A lone tryptophan, set in a helix beside leucines and a short stretch of strand, marks the site on this target, a bacterial protein containing a polymerase beta nucleotidyltransferase domain.

The target sequence is: MTEIIPLKHYHFLGELVSLPFVEAVYLFGSRARGDHRERSDIDLAVFCPSASAQDWLQVLAIVEQADTLLTIDCVRLDAEPENSPLRAAIERDKKVLYER

The starting minibinder is: SRAERRLAKLRRSYRQALSPEGRRYLEEIVEELRRLIRGLGEGESYDEFARRVRRSRRIREIFRRGRRETPEFPDENLMLRHFLKAMRRVLPAR

Backbone model:
Amino acid sequence: MTEIIPLKHYHFLGELVSLPFVEAVYLFGSRARGDHRERSDIDLAVFCPSASAQDWLQVLAIVEQADTLLTIDCVRLDAEPENSPLRAAIERDKKVLYER
Amino acid sequence: SRAERRLAKLRRSYRQALSPEGRRYLEEIVEELRRLIRGLGEGESYDEFARRVRRSRRIREIFRRGRRETPEFPDENLMLRHFLKAMRRVLPAR
Repeated sequence: MTEIIPLKHYHFLGELVSLPFVEAVYLFGSRARGDHRERSDIDLAVFCPSASAQDWLQVLAIVEQADTLLTIDCVRLDAEPENSPLRAAIERDKKVLYER
Repeated sequence: SRAERRLAKLRRSYRQALSPEGRRYLEEIVEELRRLIRGLGEGESYDEFARRVRRSRRIREIFRRGRRETPEFPDENLMLRHFLKAMRRVLPAR
């Protein structure tokens, strides 16, 4: 049984989804697959096709300031090339944390 | 190494915010950080890495040029704190 501490309880996720340009946030990687360790990274894919460069930096600032010892890896999904192996892995493994 | 893999993940995240010009300055920062990681001797810790980063004239000059020539280039404080925080977990503590 793996009752992962609900990611929705982290303040950083609330901050991310409150941004008007963020359309979706997905969990991927080992936490999404269920094969993670307790100290594994939090791997997030953010879909924000209307975001400017400055908007994306705002996302990175929220992630940097998150009050957690876990490392948050944050990928801009709409900026990944269509044929990128990373994008394919994200699409295969993703779990929805937020969709507008 | 874990440190270099972590650096590559952050590079990807920041690269996604930058124009081709800004990306060139990002690569200079990442290369200098990689050099500092590889330059840590046996027994040296995160604290020594962080000290070298904070004292690096080369890193400061890259940020100054990047900010001057590329309006979207990140503030030094934001980017370095992010990189240092990420490295803390993968470099030896004292």

All structures and effects here are computed, with each outcome resting on how a predicted interface scores and none on measurement. Every candidate carries substitutions in the binder and is compared with the baseline, the best design so far.

## Glu72 and Lys85

What happens with phenylalanine in place of Glu72 and glycine in place of Lys85? The candidate scores below the baseline. Loop position 72 shifts from the target's Ala53 to Gln54. Lys85, in the binder's fifth helix, hydrogen-bonds to the target backbone at Glu64 and Ala66; glycine loses that reach and may also loosen the helix.

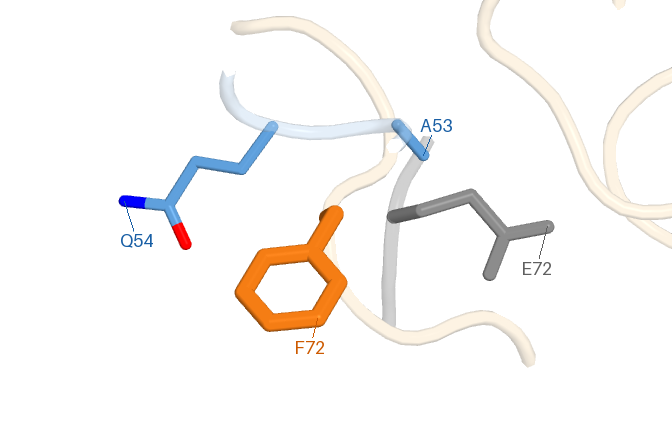
Phenylalanine in place of Glu72 near target Ala53 and Gln54, with the old side chain gray, the new one orange and target residues blue. Only one of the repeated predictions is pictured each time, with dashes for its possible hydrogen bonds; the description keeps to bonds found in a majority of the models.

## Arg6 and His82

How about glutamine in place of Arg6 and asparagine in place of His82? The calculation disfavors the pair. In the first helix, Arg6 gives up its salt bridge to the target's Asp41 and its hold on Thr71. Asn82 adds hydrogen bonds to the target's Glu64 and Ile72, but binder Pro74 leaves target Leu57. Either substitution could be responsible.

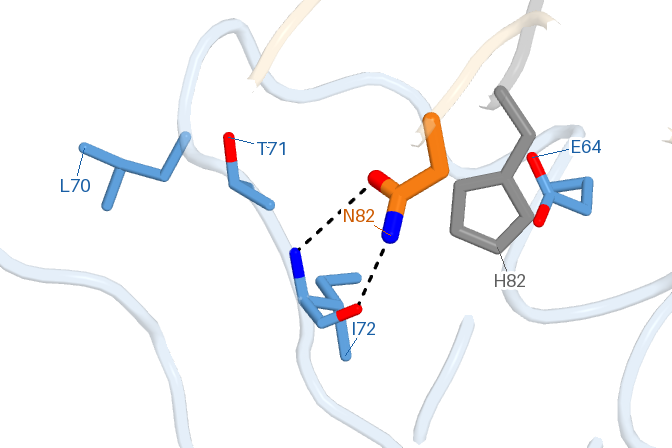
Asparagine in place of His82 near target Glu64 and Ile72, with the old binder laid onto the new pose.

## Arg6 and Pro92

What if glutamine in place of Arg6 comes with glutamate in place of Pro92? This candidate scores above the baseline and replaces it. Gln6 hydrogen-bonds to the target's Asp41, while binder Lys9 and Arg12 gain salt bridges to target Asp43 and Asp73. Neither residue at 92 makes steady contact. Credit cannot be divided, but Asn82 now looks the likelier cause of the previous loss.

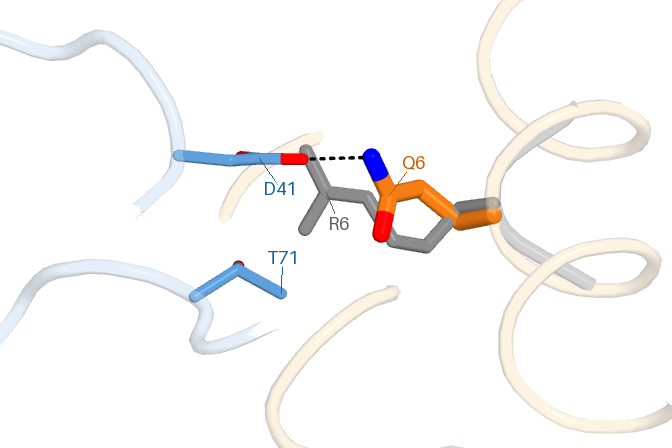
Glutamine in place of Arg6, with target Asp41 and Thr71.

## Ser19 and Arg89

Where does glycine in place of Ser19 lead, together with serine in place of Arg89? The pair is predicted to stabilize the complex, and both substitutions join the baseline. Loop position 19 has no steady contact either way. Arg89's backbone bonds to the target's Arg39 and Leu69 disappear, while binder Lys85 settles against target Leu69. Removing a positive charge near Arg39 might help, but the contacts offer no clear explanation.

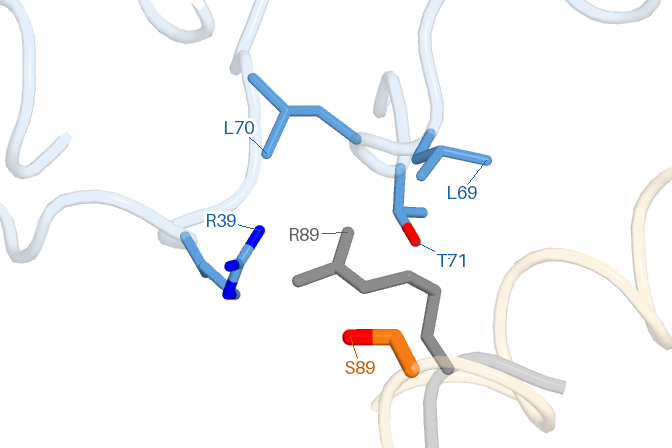
Serine in place of Arg89, with target Arg39, Leu69 and Leu70.

## Met79 and Ser89

Does it matter if we put phenylalanine in place of Met79 and arginine in place of Ser89? The calculation is about neutral, so the baseline stays. Position 79 remains off the interface. Arg89 bridges to the target's Asp41 and bonds to Thr71, but binder Lys9 loses target Asp43. These gains and losses may cancel.

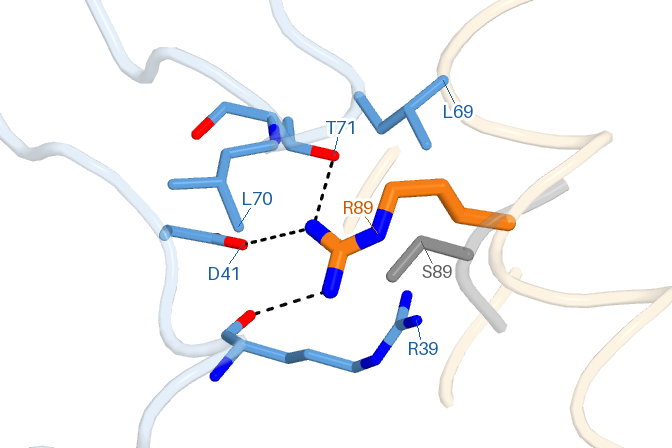
Arginine in place of Ser89, with target Arg39, Asp41 and Thr71.

## Ala17 and Ala86

What follows from valine in place of Ala17 and proline in place of Ala86? The combination is predicted to be very harmful. Position 17 moves from the target's Leu57 to Ala53 and Trp56, and Pro86 rests on target Thr71. Both lie in helices, which branched valine suits poorly and proline tends to break, so strain is a plausible cause.

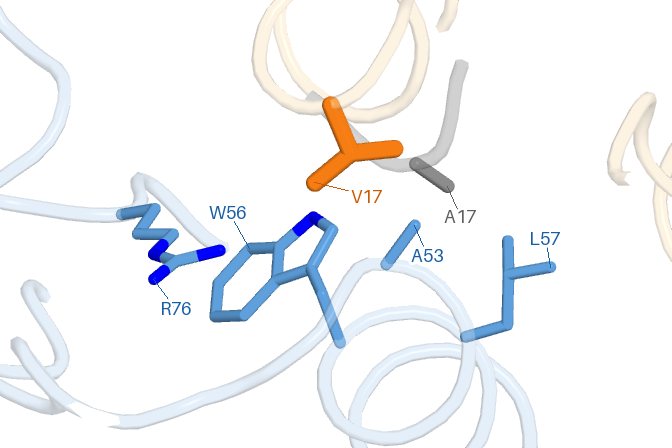
Valine in place of Ala17, with target Ala53, Trp56 and Leu57.

## Ala17 and His82

And isoleucine in place of Ala17, with tyrosine in place of His82? The candidate scores far below the baseline. Ile17 keeps the target's Leu57 and adds Ala53 and Trp56; Tyr82 trades target Leu60 for Val63. Binder Gln16 and Lys85 lose their packing, suggesting that the added bulk displaces neighbors.

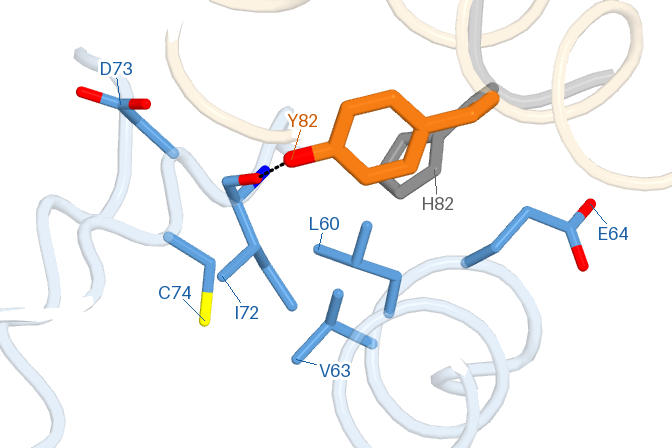
Tyrosine in place of His82, with target Leu60, Val63 and Glu64.

## Arg12 and Lys85

What do tyrosine in place of Arg12 and alanine in place of Lys85 do? They are computed to be strongly unfavorable. Tyr12 keeps the target's Leu86 and bonds to Glu80, but cannot form arginine's salt bridge with Asp73. Ala85 no longer reaches target Thr68 or Leu69. Losing long, positive side chains probably costs dearly on this acidic surface.

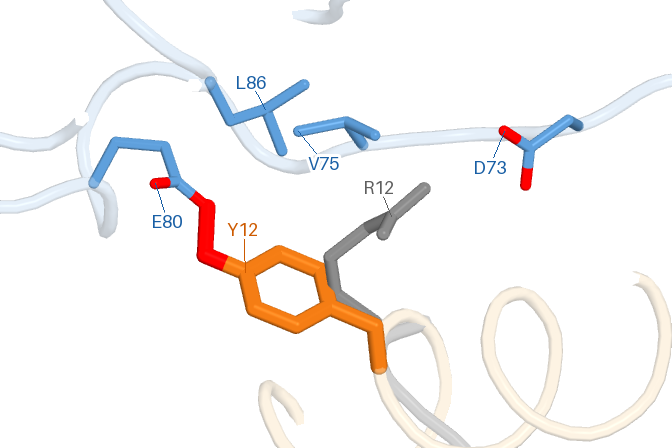
Tyrosine in place of Arg12, with target Asp73, Glu80 and Leu86.

## Arg12 and Ser13

How does the binder fare with leucine in place of Arg12 and aspartate in place of Ser13? It scores far lower, and the prediction cannot place it reliably, so new contacts are unknown. In the baseline, Arg12 pairs with the target's Asp73 and Ser13 nestles by Trp56, Leu60 and Cys74. Removing a positive charge and adding a negative one here plausibly causes repulsion.

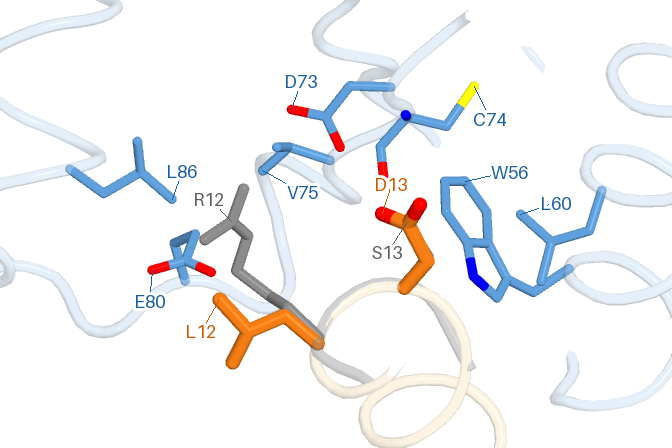
Leucine in place of Arg12 and aspartate in place of Ser13, laid onto the earlier pose near target Trp56, Leu60 and Asp73.

## Thr70 and Leu78

What comes of valine in place of Thr70 and phenylalanine in place of Leu78? The calculation strongly disfavors them. Loop position 70 makes no steady contact before or after. Phe78 keeps the target's Ala61 and exchanges Glu64 for Leu60. The ring may fit poorly, though these contacts hardly explain so large a drop.

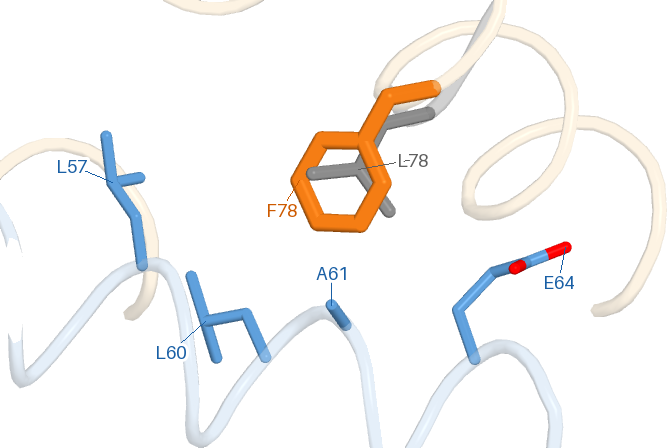
Phenylalanine in place of Leu78, with target Leu60, Ala61 and Glu64.

## His82 and Lys85

What of tyrosine in place of His82 with histidine in place of Lys85? These are predicted to destabilize the complex greatly. Tyr82 retains the target's Glu64 but loses Leu60. His85 still touches target Leu69 but lacks lysine's bond to the Thr68 backbone, perhaps because it is shorter and mostly uncharged.

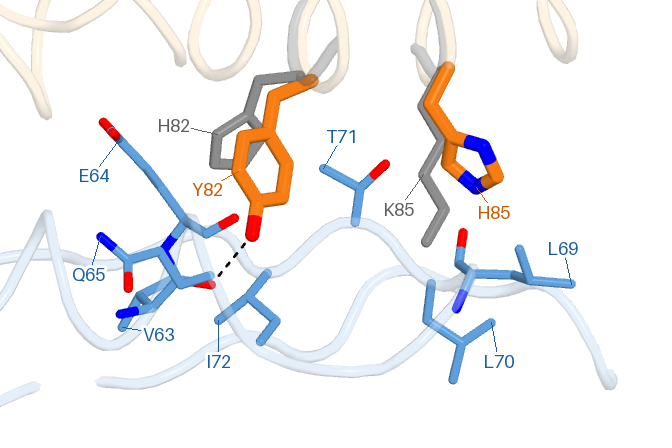
Tyrosine in place of His82 and histidine in place of Lys85 near target Glu64 and Leu69, with the old binder laid onto the new pose.

## Ser13 and Tyr14

What changes with tryptophan in place of Ser13 and methionine in place of Tyr14? The score falls far below the baseline's. Trp13 spreads onto the target's Val63 and Asp73 but loses serine's hydrogen bond to the Cys74 backbone. Met14 touches only target Leu60, where tyrosine also covers Leu57. The extra packing at 13 apparently cannot offset such losses.

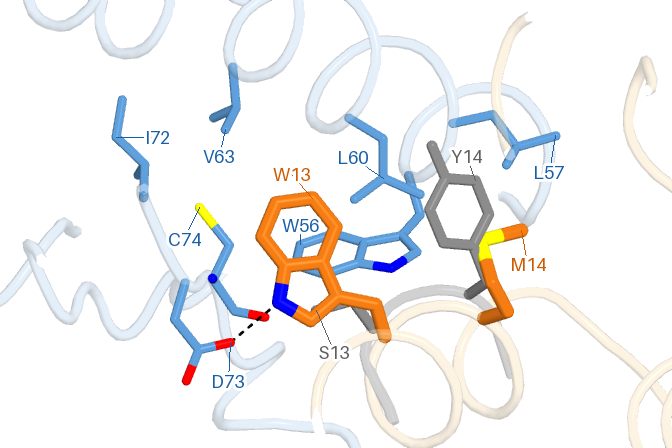
Tryptophan in place of Ser13 and methionine in place of Tyr14, with target Trp56, Leu57, Leu60 and Cys74.

## Ser13 and Gln16

Suppose we put phenylalanine in place of Ser13 and glutamate in place of Gln16? The result is computed to be highly unfavorable. Phe13 gains packing on the target's Trp56 and Val59 but loses the bond to Cys74. Glu16 keeps glutamine's contacts with target Trp56, Arg76 and Ala79, yet brings a negative charge near Glu80. Binder Tyr14 and Pro74 both leave target Leu57.

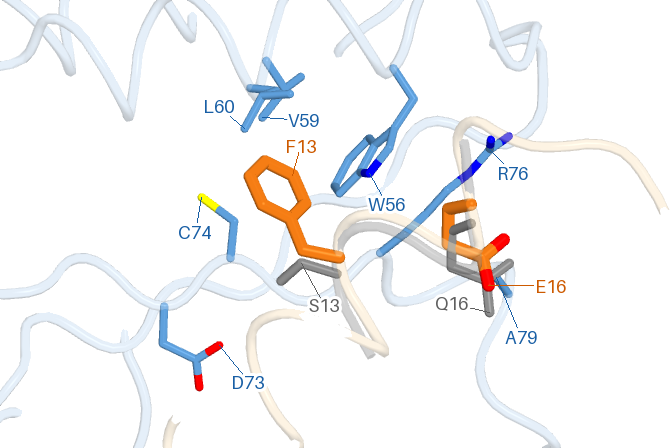
Phenylalanine in place of Ser13 and glutamate in place of Gln16, with target Trp56, Val59, Arg76 and Ala79.

## Arg81 and Ala86

What is the effect of serine in place of Arg81 and leucine in place of Ala86? The pair is predicted to do great harm. Ser81 still touches the target's Glu64, but the salt bridge is gone. Leu86 leans on target Thr71, while binder Gln6 and Lys9 lose target Asp41 and Asp43, respectively. Weaker charge pairing is a likely contributor.

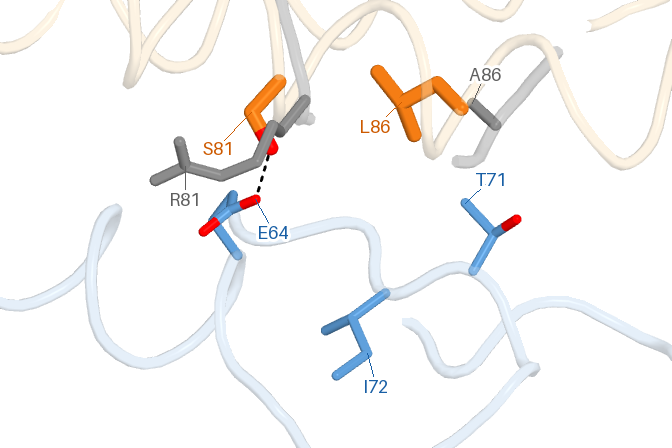
Serine in place of Arg81 and leucine in place of Ala86, with target Glu64 and Thr71.

## Ser13 and Leu78

What if phenylalanine in place of Ser13 accompanies asparagine in place of Leu78? The candidate scores about level with the baseline, which is retained. Phe13 lies against the target's Trp56, Val59, Leu60 and Val63, while Asn78 gives up Ala61. Position 13 can therefore take a ring in some settings. Glu16 may have caused the earlier drop, or the smaller Asn78 may make room here.

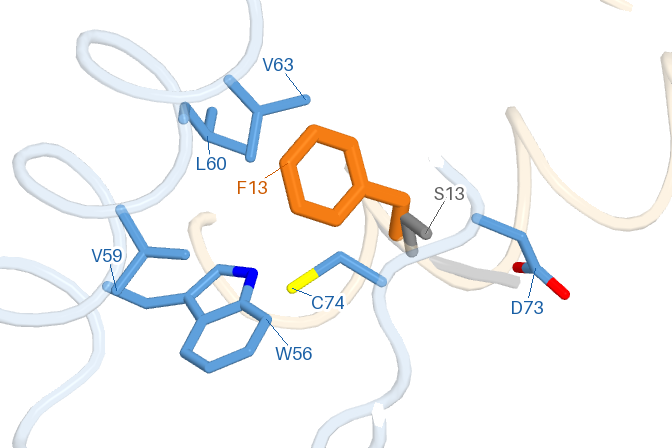
Phenylalanine in place of Ser13, with target Trp56, Val59, Leu60 and Val63.

## Tyr14 and Gln16

How do leucine in place of Tyr14 and asparagine in place of Gln16 compare? They score far below the baseline. Leu14 loses the target's Leu57, and Asn16 bonds to target Glu80 but lets go of Trp56 and Arg76. The shorter side chains seem to leave hydrophobic surface uncovered.

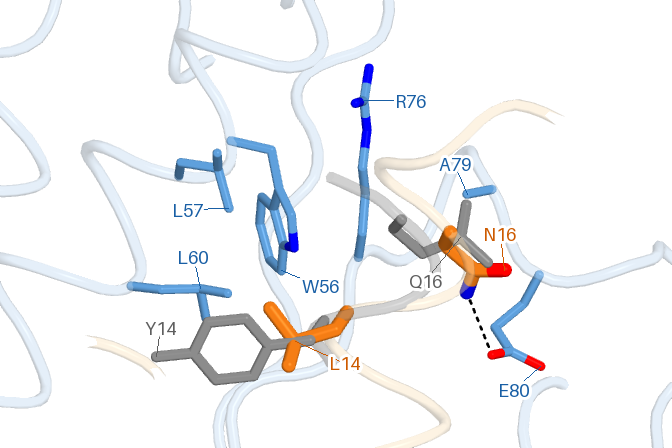
Leucine in place of Tyr14 and asparagine in place of Gln16, with target Trp56, Leu57, Arg76 and Glu80.

## Tyr14 and Arg81

And arginine in place of Tyr14, with lysine in place of Arg81? The calculation disfavors this heavily. Arg14 puts a charge beside the target's Leu60 and loses Leu57. Lys81 only grazes target Glu64, suggesting that charge alone does not reproduce arginine's reach and geometry.

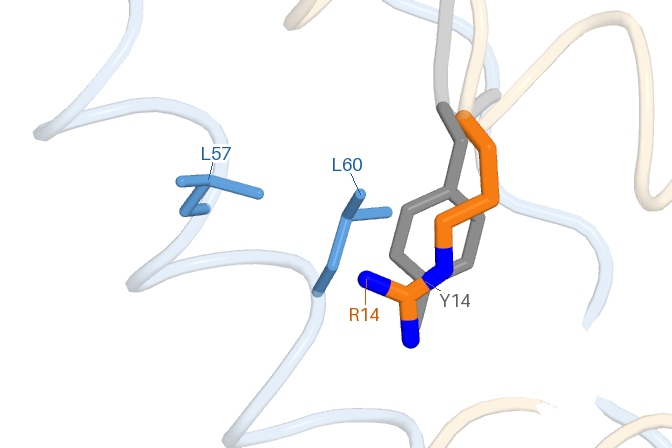
Arginine in place of Tyr14, with target Leu57 and Leu60.

## Ala17 and Pro74

What results from glutamine in place of Ala17 and valine in place of Pro74? They are predicted to be harmful. Gln17 adds the target's Ala53 and Trp56, while Val74 nearly loses the Leu57 that proline covers. As with the other larger residues at 17, binder Gln16 comes off target Trp56, hinting at crowding.

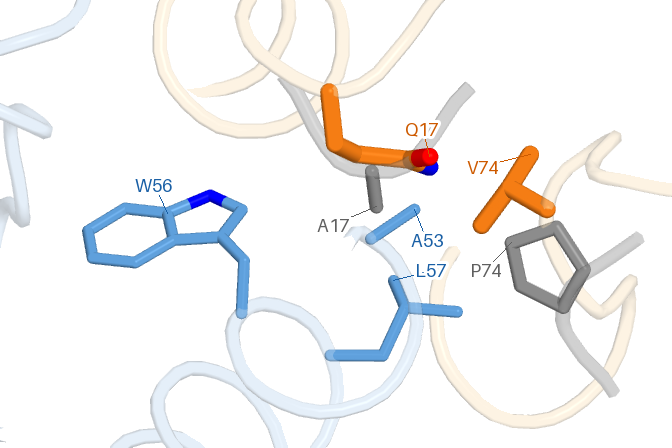
Glutamine in place of Ala17 and valine in place of Pro74, with target Ala53, Trp56 and Leu57.

## What the predictions favor

The best design carries Gln6, Gly19, Ser89 and Glu92. It scores far above the start, with a confidently predicted interface.

Its sequence is: SRAERQLAKLRRSYRQALGPEGRRYLEEIVEELRRLIRGLGEGESYDEFARRVRRSRRIREIFRRGRRETPEFPDENLMLRHFLKAMRSVLEAR

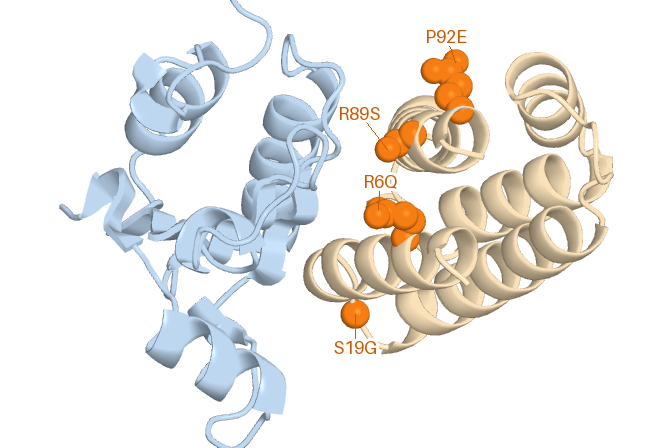
The final complex, with the target pale blue, the binder pale orange and side chains that differ from the start as orange spheres.

Because substitutions come in pairs, preferences at single positions remain inferences. Over the target's Trp56, Leu57 and Leu60, the predictions favor a close fit from the binder: aromatic Tyr14, glutamine at 16, small Ala17 and Pro74, with Leu78 and His82 alongside. Serine at 13 bonds to the target's strand, although phenylalanine is tolerated alongside Asn78.

Around that core, they favor long, positive side chains on the binder: Lys9 and Arg12 for the target's Asp41, Asp43 and Asp73, Arg81 for Glu64, and Lys85 for the loop backbone at Thr68. Neutral polar residues suffice at binder positions 6 and 89.

The predictions argue against acids at binder positions 13 and 16, bulk at 17, 82 and 86, proline within the fifth helix, and giving up Tyr14 or the positive residues at 12, 81 and 85.